# Editing a minibinder against dUTP diphosphatase

The starting design is a helical, 93-residue minibinder that lies across a patch of strands and loops on its target, dUTP diphosphatase. Every structure and binding effect here is computed rather than measured.

Target: MNVTKLHEAARIPEQVTPGSAGYDLCSVTGATIYPGQRLLIKTGLSVAIPDGMVGIIKPRSGLALKHGIDTLAGVADSDFRGELGVLLINHGDAPWQFNAGERVAQLVVVPCYHGACVEVGSLEETMRGDGAYGSTGA

Starting design: SLADEMVRILEANFRAWKAARAAGDRAAAREAKLAAFRSHQRILELFKSGRLSPDELKQKIREGRARKNPLQNFQQELLEAPGGEEVAREALQ

This is the structural model for those sequences.
Amino acid sequence: MNVTKLHEAARIPEQVTPGSAGYDLCSVTGATIYPGQRLLIKTGLSVAIPDGMVGIIKPRSGLALKHGIDTLAGVADSDFRGELGVLLINHGDAPWQFNAGERVAQLVVVPCYHGACVEVGSLEETMRGDGAYGSTGA
Amino acid sequence: SLADEMVRILEANFRAWKAARAAGDRAAAREAKLAAFRSHQRILELFKSGRLSPDELKQKIREGRARKNPLQNFQQELLEAPGGEEVAREALQ
Repeated sequence: MNVTKLHEAARIPEQVTPGSAGYDLCSVTGATIYPGQRLLIKTGLSVAIPDGMVGIIKPRSGLALKHGIDTLAGVADSDFRGELGVLLINHGDAPWQFNAGERVAQLVVVPCYHGACVEVGSLEETMRGDGAYGSTGA
Repeated sequence: SLADEMVRILEANFRAWKAARAAGDRAAAREAKLAAFRSHQRILELFKSGRLSPDELKQKIREGRARKNPLQNFQQELLEAPGGEEVAREALQ
């Protein structure tokens, strides 16, 4: 996946292991996120998500478990070339501070359907039908 | 209270930063931005030392949400301004 640094402090995304689903995203700045606060963090990166794929920004499991740090939004389209940002929220009870260069989230790249939505008058019947699956209403 | 004093300091720093920007005073704007980020560091130190309780901090965050809390809104605006990342990095090391 091709990546461009927009700032000297940006770090190239790296997988923790060859089998990791995510690439670590690093912040170009330090900040403090207070309980209930959300903050948009810059990575200093532009990424070329391959055609037919989508980037999903997810929390790092350790930060989520230990500090209650989660991500909001986090869909990176394959044609987006702007700076990749990480929107973090603190669900914890304590302020969480991080430094520049710290790993604050991860990027997961997955196949994504890009076909147009086409209005039709009816849909073809399936073995499942519309009753049991949709009728749970739960 | 100590939480109230820290919030007042952050508000004062943010107002000084806005005034310096309006006046085109780059040095004063940088200094006020640095002071604001350092005040965030002081709040964290007070929390870690037990001098600022979790309940007090949560209360100030709730109050700020209803009134555009400087803990929430000012940091984002300071980070997005030109040079904000460098100043935040210096202040929050």

Binder residues His40, Ile43, Leu57, Ile61 and Leu71 surround the target's Tyr34, while the binder's Leu44 and Phe47 cover target Pro95. Helix 4 uses Gln72, Gln75 and Gln76 to hydrogen-bond to strand backbone, and helix 5 meets the target loop around Thr29.

Each design is compared with its parent, the best so far, and its edits carry forward only if it comes out ahead.

## The strands and the neighbouring loop

It would seem that Ile61Tyr/Gln72Asn/Gln75Asp leaves predicted affinity lower. In the parent, Ile61 rests against target Tyr34 and Pro35, and the glutamines bond to the backbone of target Arg38 and Thr32. Shorter side chains may not reach, and tyrosine may crowd its neighbours, but the design cannot be placed reliably enough to tell.

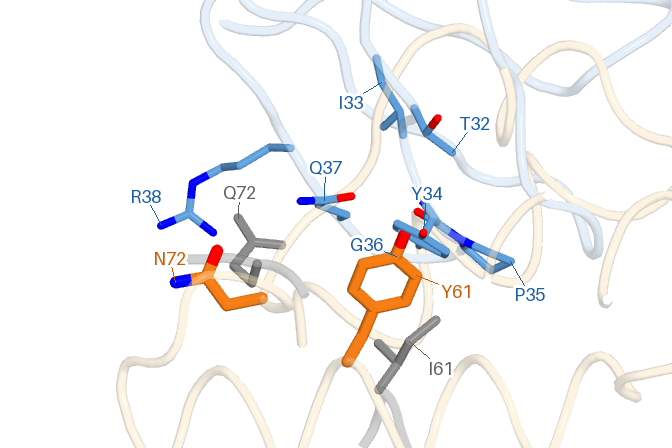
Gln72Asn and Ile61Tyr are overlaid on the parent's pose, with old side chains gray, new ones orange and target residues Thr32 through Arg38 blue. Here and below, any dashes link polar atoms that lie close in one sampled model; some don't hold up in repeat predictions, and the text doesn't count them.

Applied to this binder, Ala88Gln is predicted to benefit binding, and it carries forward. The alanine grazes target Thr29 and Gly30, while the glutamine brushes only Gly30. Elsewhere, binder Pro54 gains contact with target Asp93 and binder Arg89 loses its bond to the backbone of target Val28, among other shifts. These mixed changes do not clearly explain the gain.

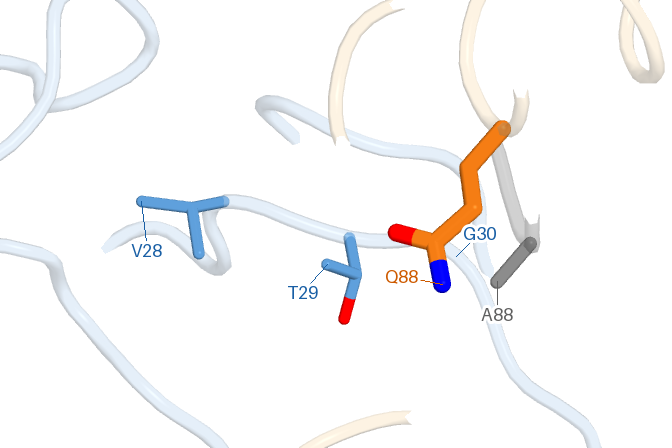
Ala88Gln is shown beside target Val28, Thr29 and Gly30.

## Helix 2 and the target's Tyr34

On this prediction, Lys33Phe/His40Asp/Leu78Arg would make binding much weaker. Of the replaced residues, only His40 steadily touches the target, leaning on Tyr34 and hydrogen-bonding to it. The new design has no dependable placement, so the loss cannot be pinned on that position.

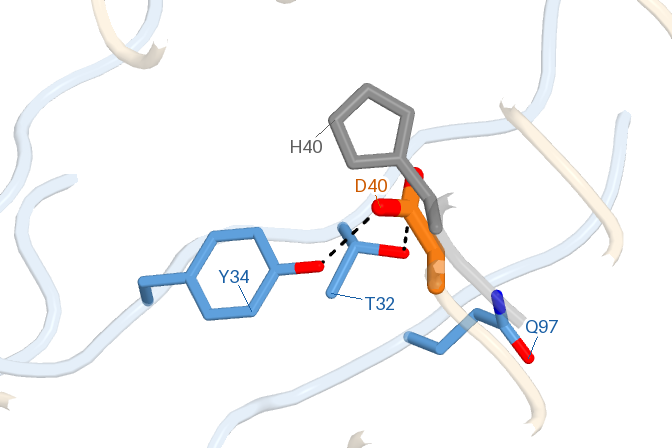
His40Asp appears with target Thr32, Tyr34 and Gln97.

The next change is Gln41Leu/Ile43Leu/Leu71Val/Glu85Asp, and the modelled hold on the target is far looser. In the parent, Ile43 and Leu71 flank target Tyr34, Gln41 skims target Gln97, and Glu85 meets target Thr29. The new contacts are uncertain, but even conservative swaps alter branching and reach, which could spoil a close fit.

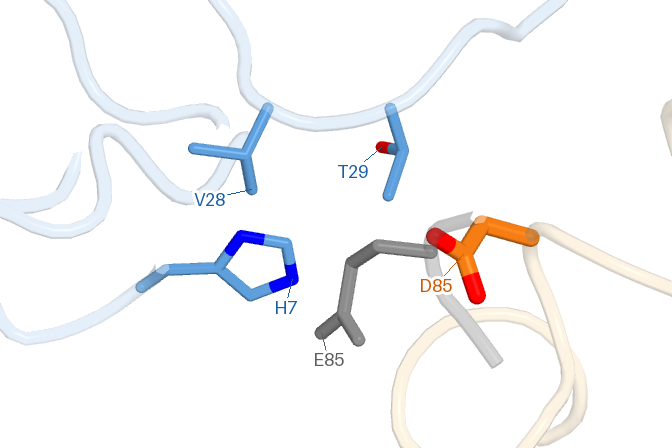
Glu85Asp is drawn with target His7, Val28 and Thr29.

With His40Asp/Phe47Trp/Leu78Arg introduced, computed affinity falls sharply. The parent's Phe47 lies against target Ala94 and Pro95, but where the tryptophan goes is unresolved. His40Asp and Leu78Arg have now appeared together in two large losses, which casts suspicion on the pair without separating them.

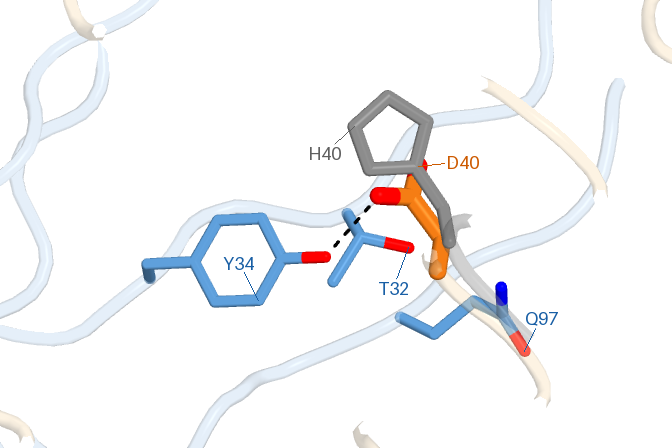
His40Asp is shown near target Thr32, Tyr34 and Gln97.

His40Asp/Phe47Trp/Gly64Ser improves predicted affinity, and this design becomes the parent. Binder Asp40 keeps the hydrogen bond to target Tyr34 while shifting its packing to target Thr32. The broader ring of binder Trp47 covers target Asp93 as well as Ala94 and Pro95, plausibly a good match because aromatic faces stack well on proline. Binder position 64 has no lasting contact before or after. No edit earns sole credit, though the contrast with the previous design suggests Leu78Arg was the trouble there.

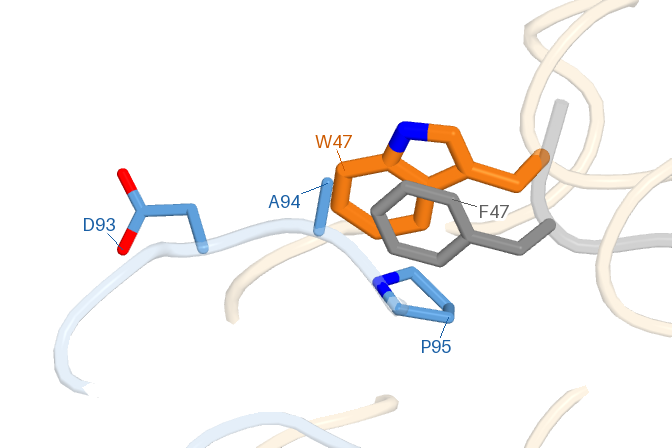
Phe47Trp is shown with target Asp93, Ala94 and Pro95.

## Across helices 2, 3 and 4

Leu10Lys/Leu44Phe/Leu71Gly/Gln76Met would seem to leave modelled affinity much lower. The parent's Leu10 touches target Tyr34, as Leu71 does lightly. Its Leu44 sits on target Pro95 and Gln97, and its Gln76 bonds to the backbone of target Leu40. No clear binding mode emerges, but methionine cannot replace that bond, and glycine may loosen helix 4.

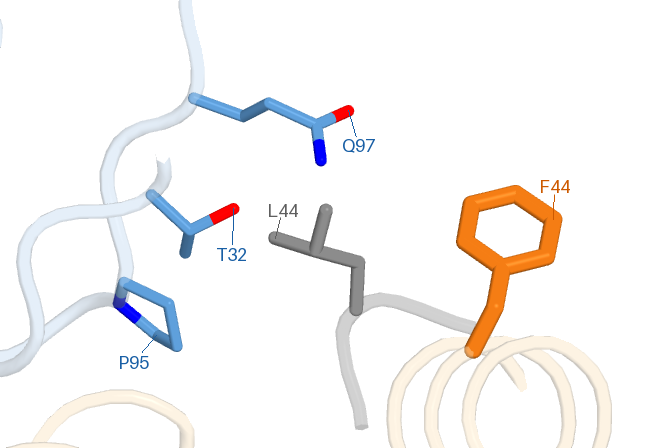
Leu44Phe is overlaid on the parent's pose beside target Thr32, Pro95 and Gln97.

Applied to the same parent, Lys58Ile/Leu71Val/Glu80Trp is predicted to be highly detrimental to binding. Binder Lys58 forms a salt bridge with target Asp93, and binder Glu80 just reaches target Lys42. The new geometry is uncertain, but giving up both complementary charges may be costly, as may shortening Leu71 beside target Tyr34.

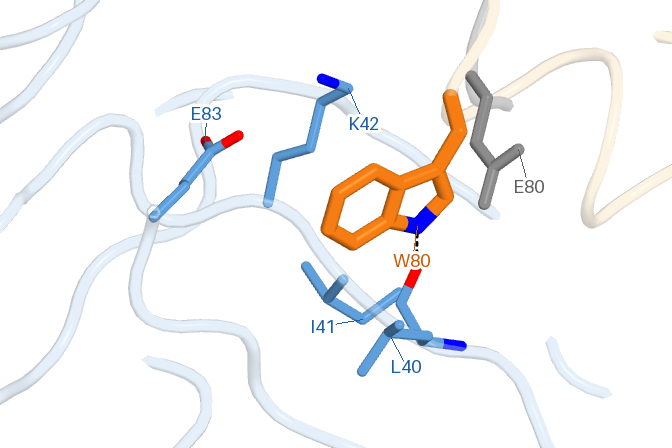
Glu80Trp appears with target Leu40, Ile41, Lys42 and Glu83.

By the calculation, Ile43Pro/Trp47Tyr/Ile61Gln/Gln76Ala would make binding far weaker. The edits replace both isoleucines touching target Tyr34, shrink the ring over target Pro95 and remove the amide that bonds to target Leu40. Proline may also disrupt helix 2, though there is no trustworthy complex to confirm it.

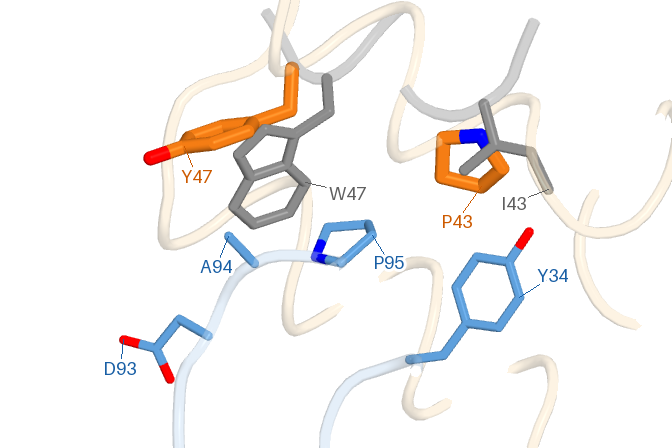
Trp47Tyr and Ile43Pro are overlaid on the parent's pose with target Tyr34 and Asp93 through Pro95.

For Asp40Leu/Leu57Ile/Arg65Asn, the expected effect is a much looser hold. In the parent, Asp40 bonds to target Tyr34, Leu57 touches target Pro95, and Arg65 reaches the backbone of target Gly36. A leucine side chain cannot hydrogen-bond and asparagine is much shorter than arginine, so both polar links may go, although the new arrangement is unclear.

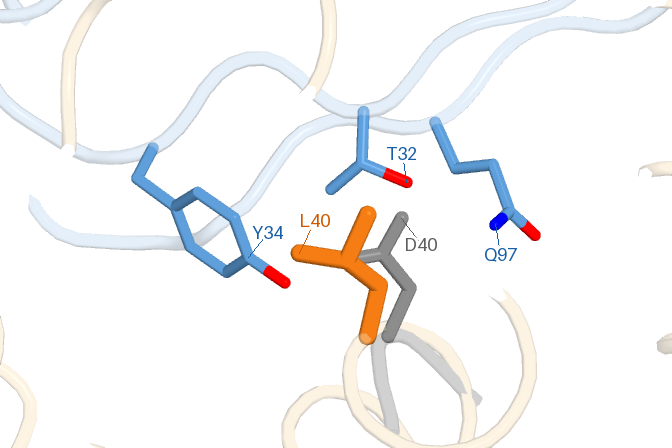
Asp40Leu is overlaid on the parent's pose near target Thr32, Tyr34 and Gln97.

With Asp40Asn/Arg65Met/Gln75Ala/Glu85Gln in place, predicted affinity drops steeply, and the binder finds no convincing position. The parent's Gln75 bonds to target Gln37 and the backbone of target Thr32, whereas its Glu85 is only lightly engaged. Asparagine could still bond to target Tyr34, so the polar groups removed at binder positions 65 and 75 are plausible causes.

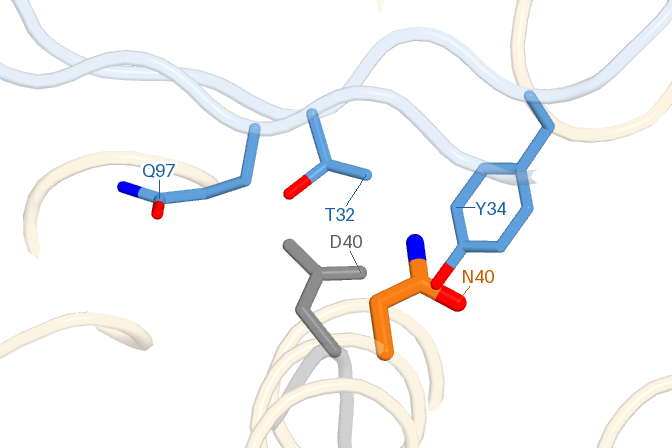
Asp40Asn is drawn with target Thr32, Tyr34 and Gln97.

## Around and behind the contact surface

Leu78Arg alone greatly weakens computed affinity. Binder Leu78 has no persistent target contact, yet the edited design cannot be docked with confidence. The leucine may support helix 4 in a way that a charged residue cannot. This fits both earlier losses that included the edit.

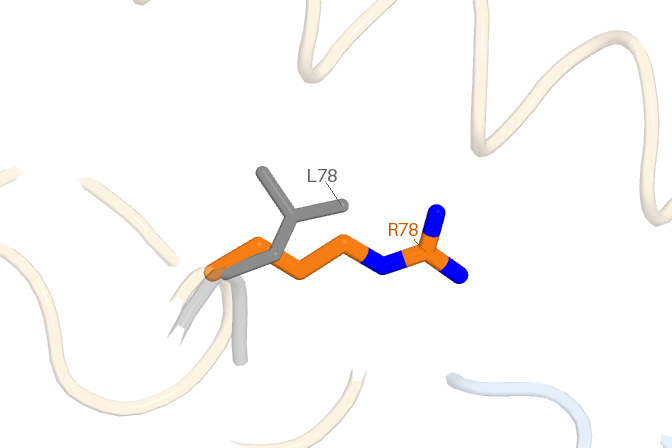
Leu78Arg is shown with no target residue near enough to draw.

It would seem that Lys68Gly leaves predicted affinity far lower. Lys68 sits in a binder loop without a regular target partner, and the edited complex is poorly defined, so contacts offer no explanation. Glycine may change how the loop positions helix 4 in this particular parent.

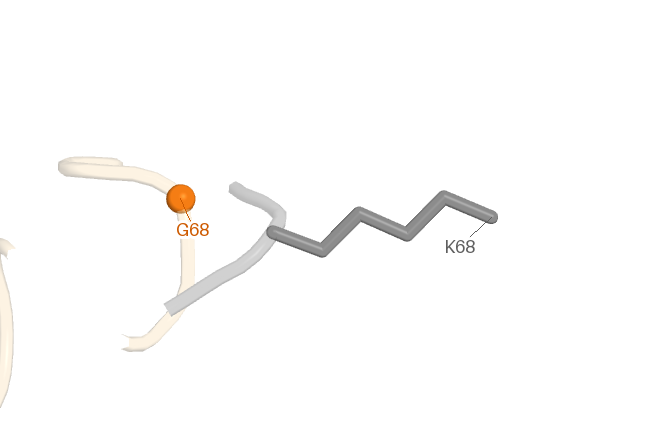
Lys68Gly is overlaid on the parent's pose, with no target residue close enough to show.

Gln41Ala/Trp47Tyr/Glu85Thr is predicted to be very harmful to binding. Binder position 41 loses its hydrogen bond to target Gln97, and position 85 loses its faint contacts. The new tyrosine still covers target Ala94 and Pro95 but misses Asp93, and binder Asp40 slips off target Thr32. These modest losses may add up.

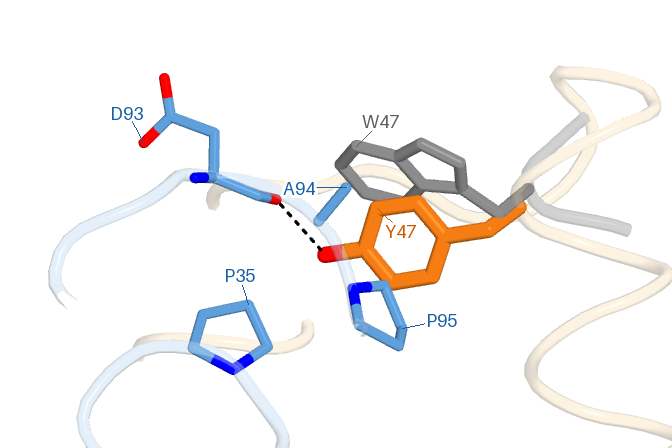
Trp47Tyr appears with target Pro35, Asp93, Ala94 and Pro95.

On this prediction, Leu10Gly/Leu44Met/Leu79Lys/Gln88Val would make binding much weaker. The three leucines touch target Tyr34, Pro95 and Leu39, respectively, and in this parent Gln88 bonds to the backbone of target Gly30. Their replacements cannot be located reliably, but valine lacks the bonding amide and lysine would put a charge at a greasy contact.

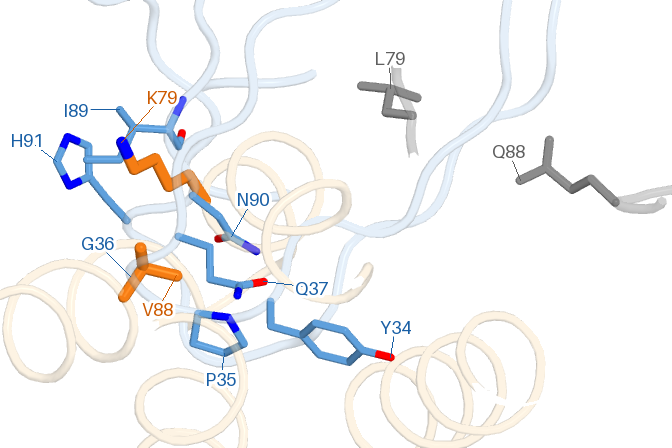
Leu79Lys and Gln88Val are overlaid on the parent's pose, with target Tyr34 through Gln37 and Ile89 through His91 drawn.

The change Leu10Phe/Arg15Asn/Lys33Phe/Lys68Gly gives a far tighter modelled hold, and these edits are kept. None of the new residues steadily touches the target, and binder position 10 gives up its contact with target Tyr34. Elsewhere, binder Leu44 shifts from target Gln97 onto Thr32 and Tyr34, binder Ile43 leaves that tyrosine, and binder Lys48 gains a hydrogen bond to target Gln97.

The phenylalanines may repack the binder and reposition helix 2, but no edit can be singled out. Lys68Gly hurt on its own and Lys33Phe appeared in an earlier loss, so the surrounding sequence seems to matter greatly.

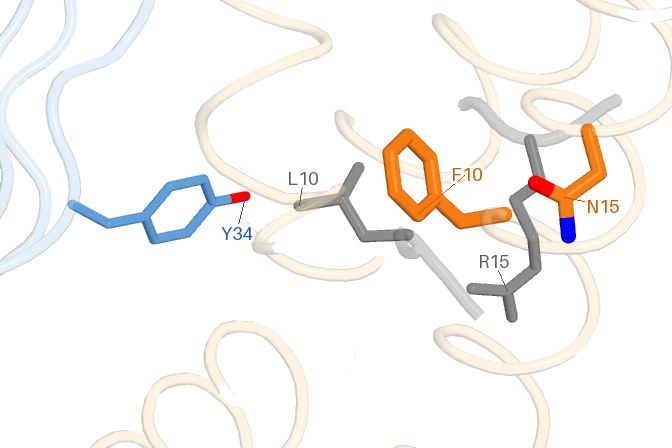
Leu10Phe and Arg15Asn are shown with target Tyr34.

## The whole interface

That last design is the best overall, with a confidently modelled interface and predicted binding far better than the start's. It carries Leu10Phe/Arg15Asn/Lys33Phe/His40Asp/Phe47Trp/Gly64Ser/Lys68Gly/Ala88Gln.

Final design: SLADEMVRIFEANFNAWKAARAAGDRAAAREAFLAAFRSDQRILELWKSGRLSPDELKQKIRESRARGNPLQNFQQELLEAPGGEEVQREALQ

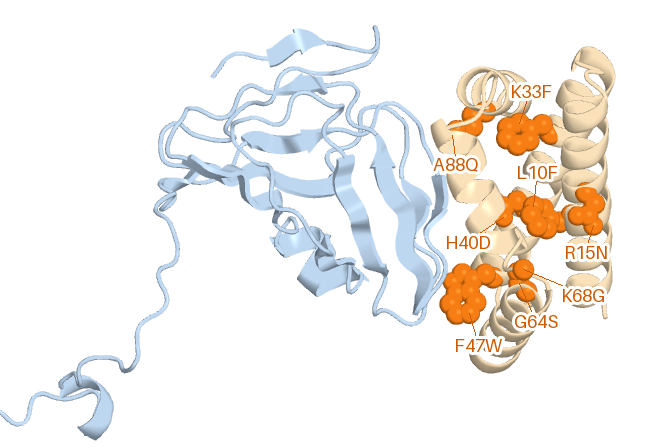
The final complex shows the target in pale blue and the binder in pale orange, with side chains that differ from the start as orange spheres.

The predictions favor a hydrophobic collar around target Tyr34, built from binder Leu44, Leu57, Ile61 and Leu71, with a hydrogen-bonding partner such as aspartate at position 40. They also favor a broad aromatic at binder position 47 over target Ala94 and Pro95, and polar side chains at 41 and 48 that reach target Gln97.

Along the target's strands and adjoining loop, the favored binder offers glutamines at 72, 75, 76 and 88 to exposed backbone, and a nonpolar residue at 79 to target Leu39. The clearest edits to avoid are Leu78Arg and Lys68Gly on its own. Combinations that shorten those glutamines, strip hydrogen-bonding groups or put polar or helix-breaking residues in the collar are also predicted to bind more weakly.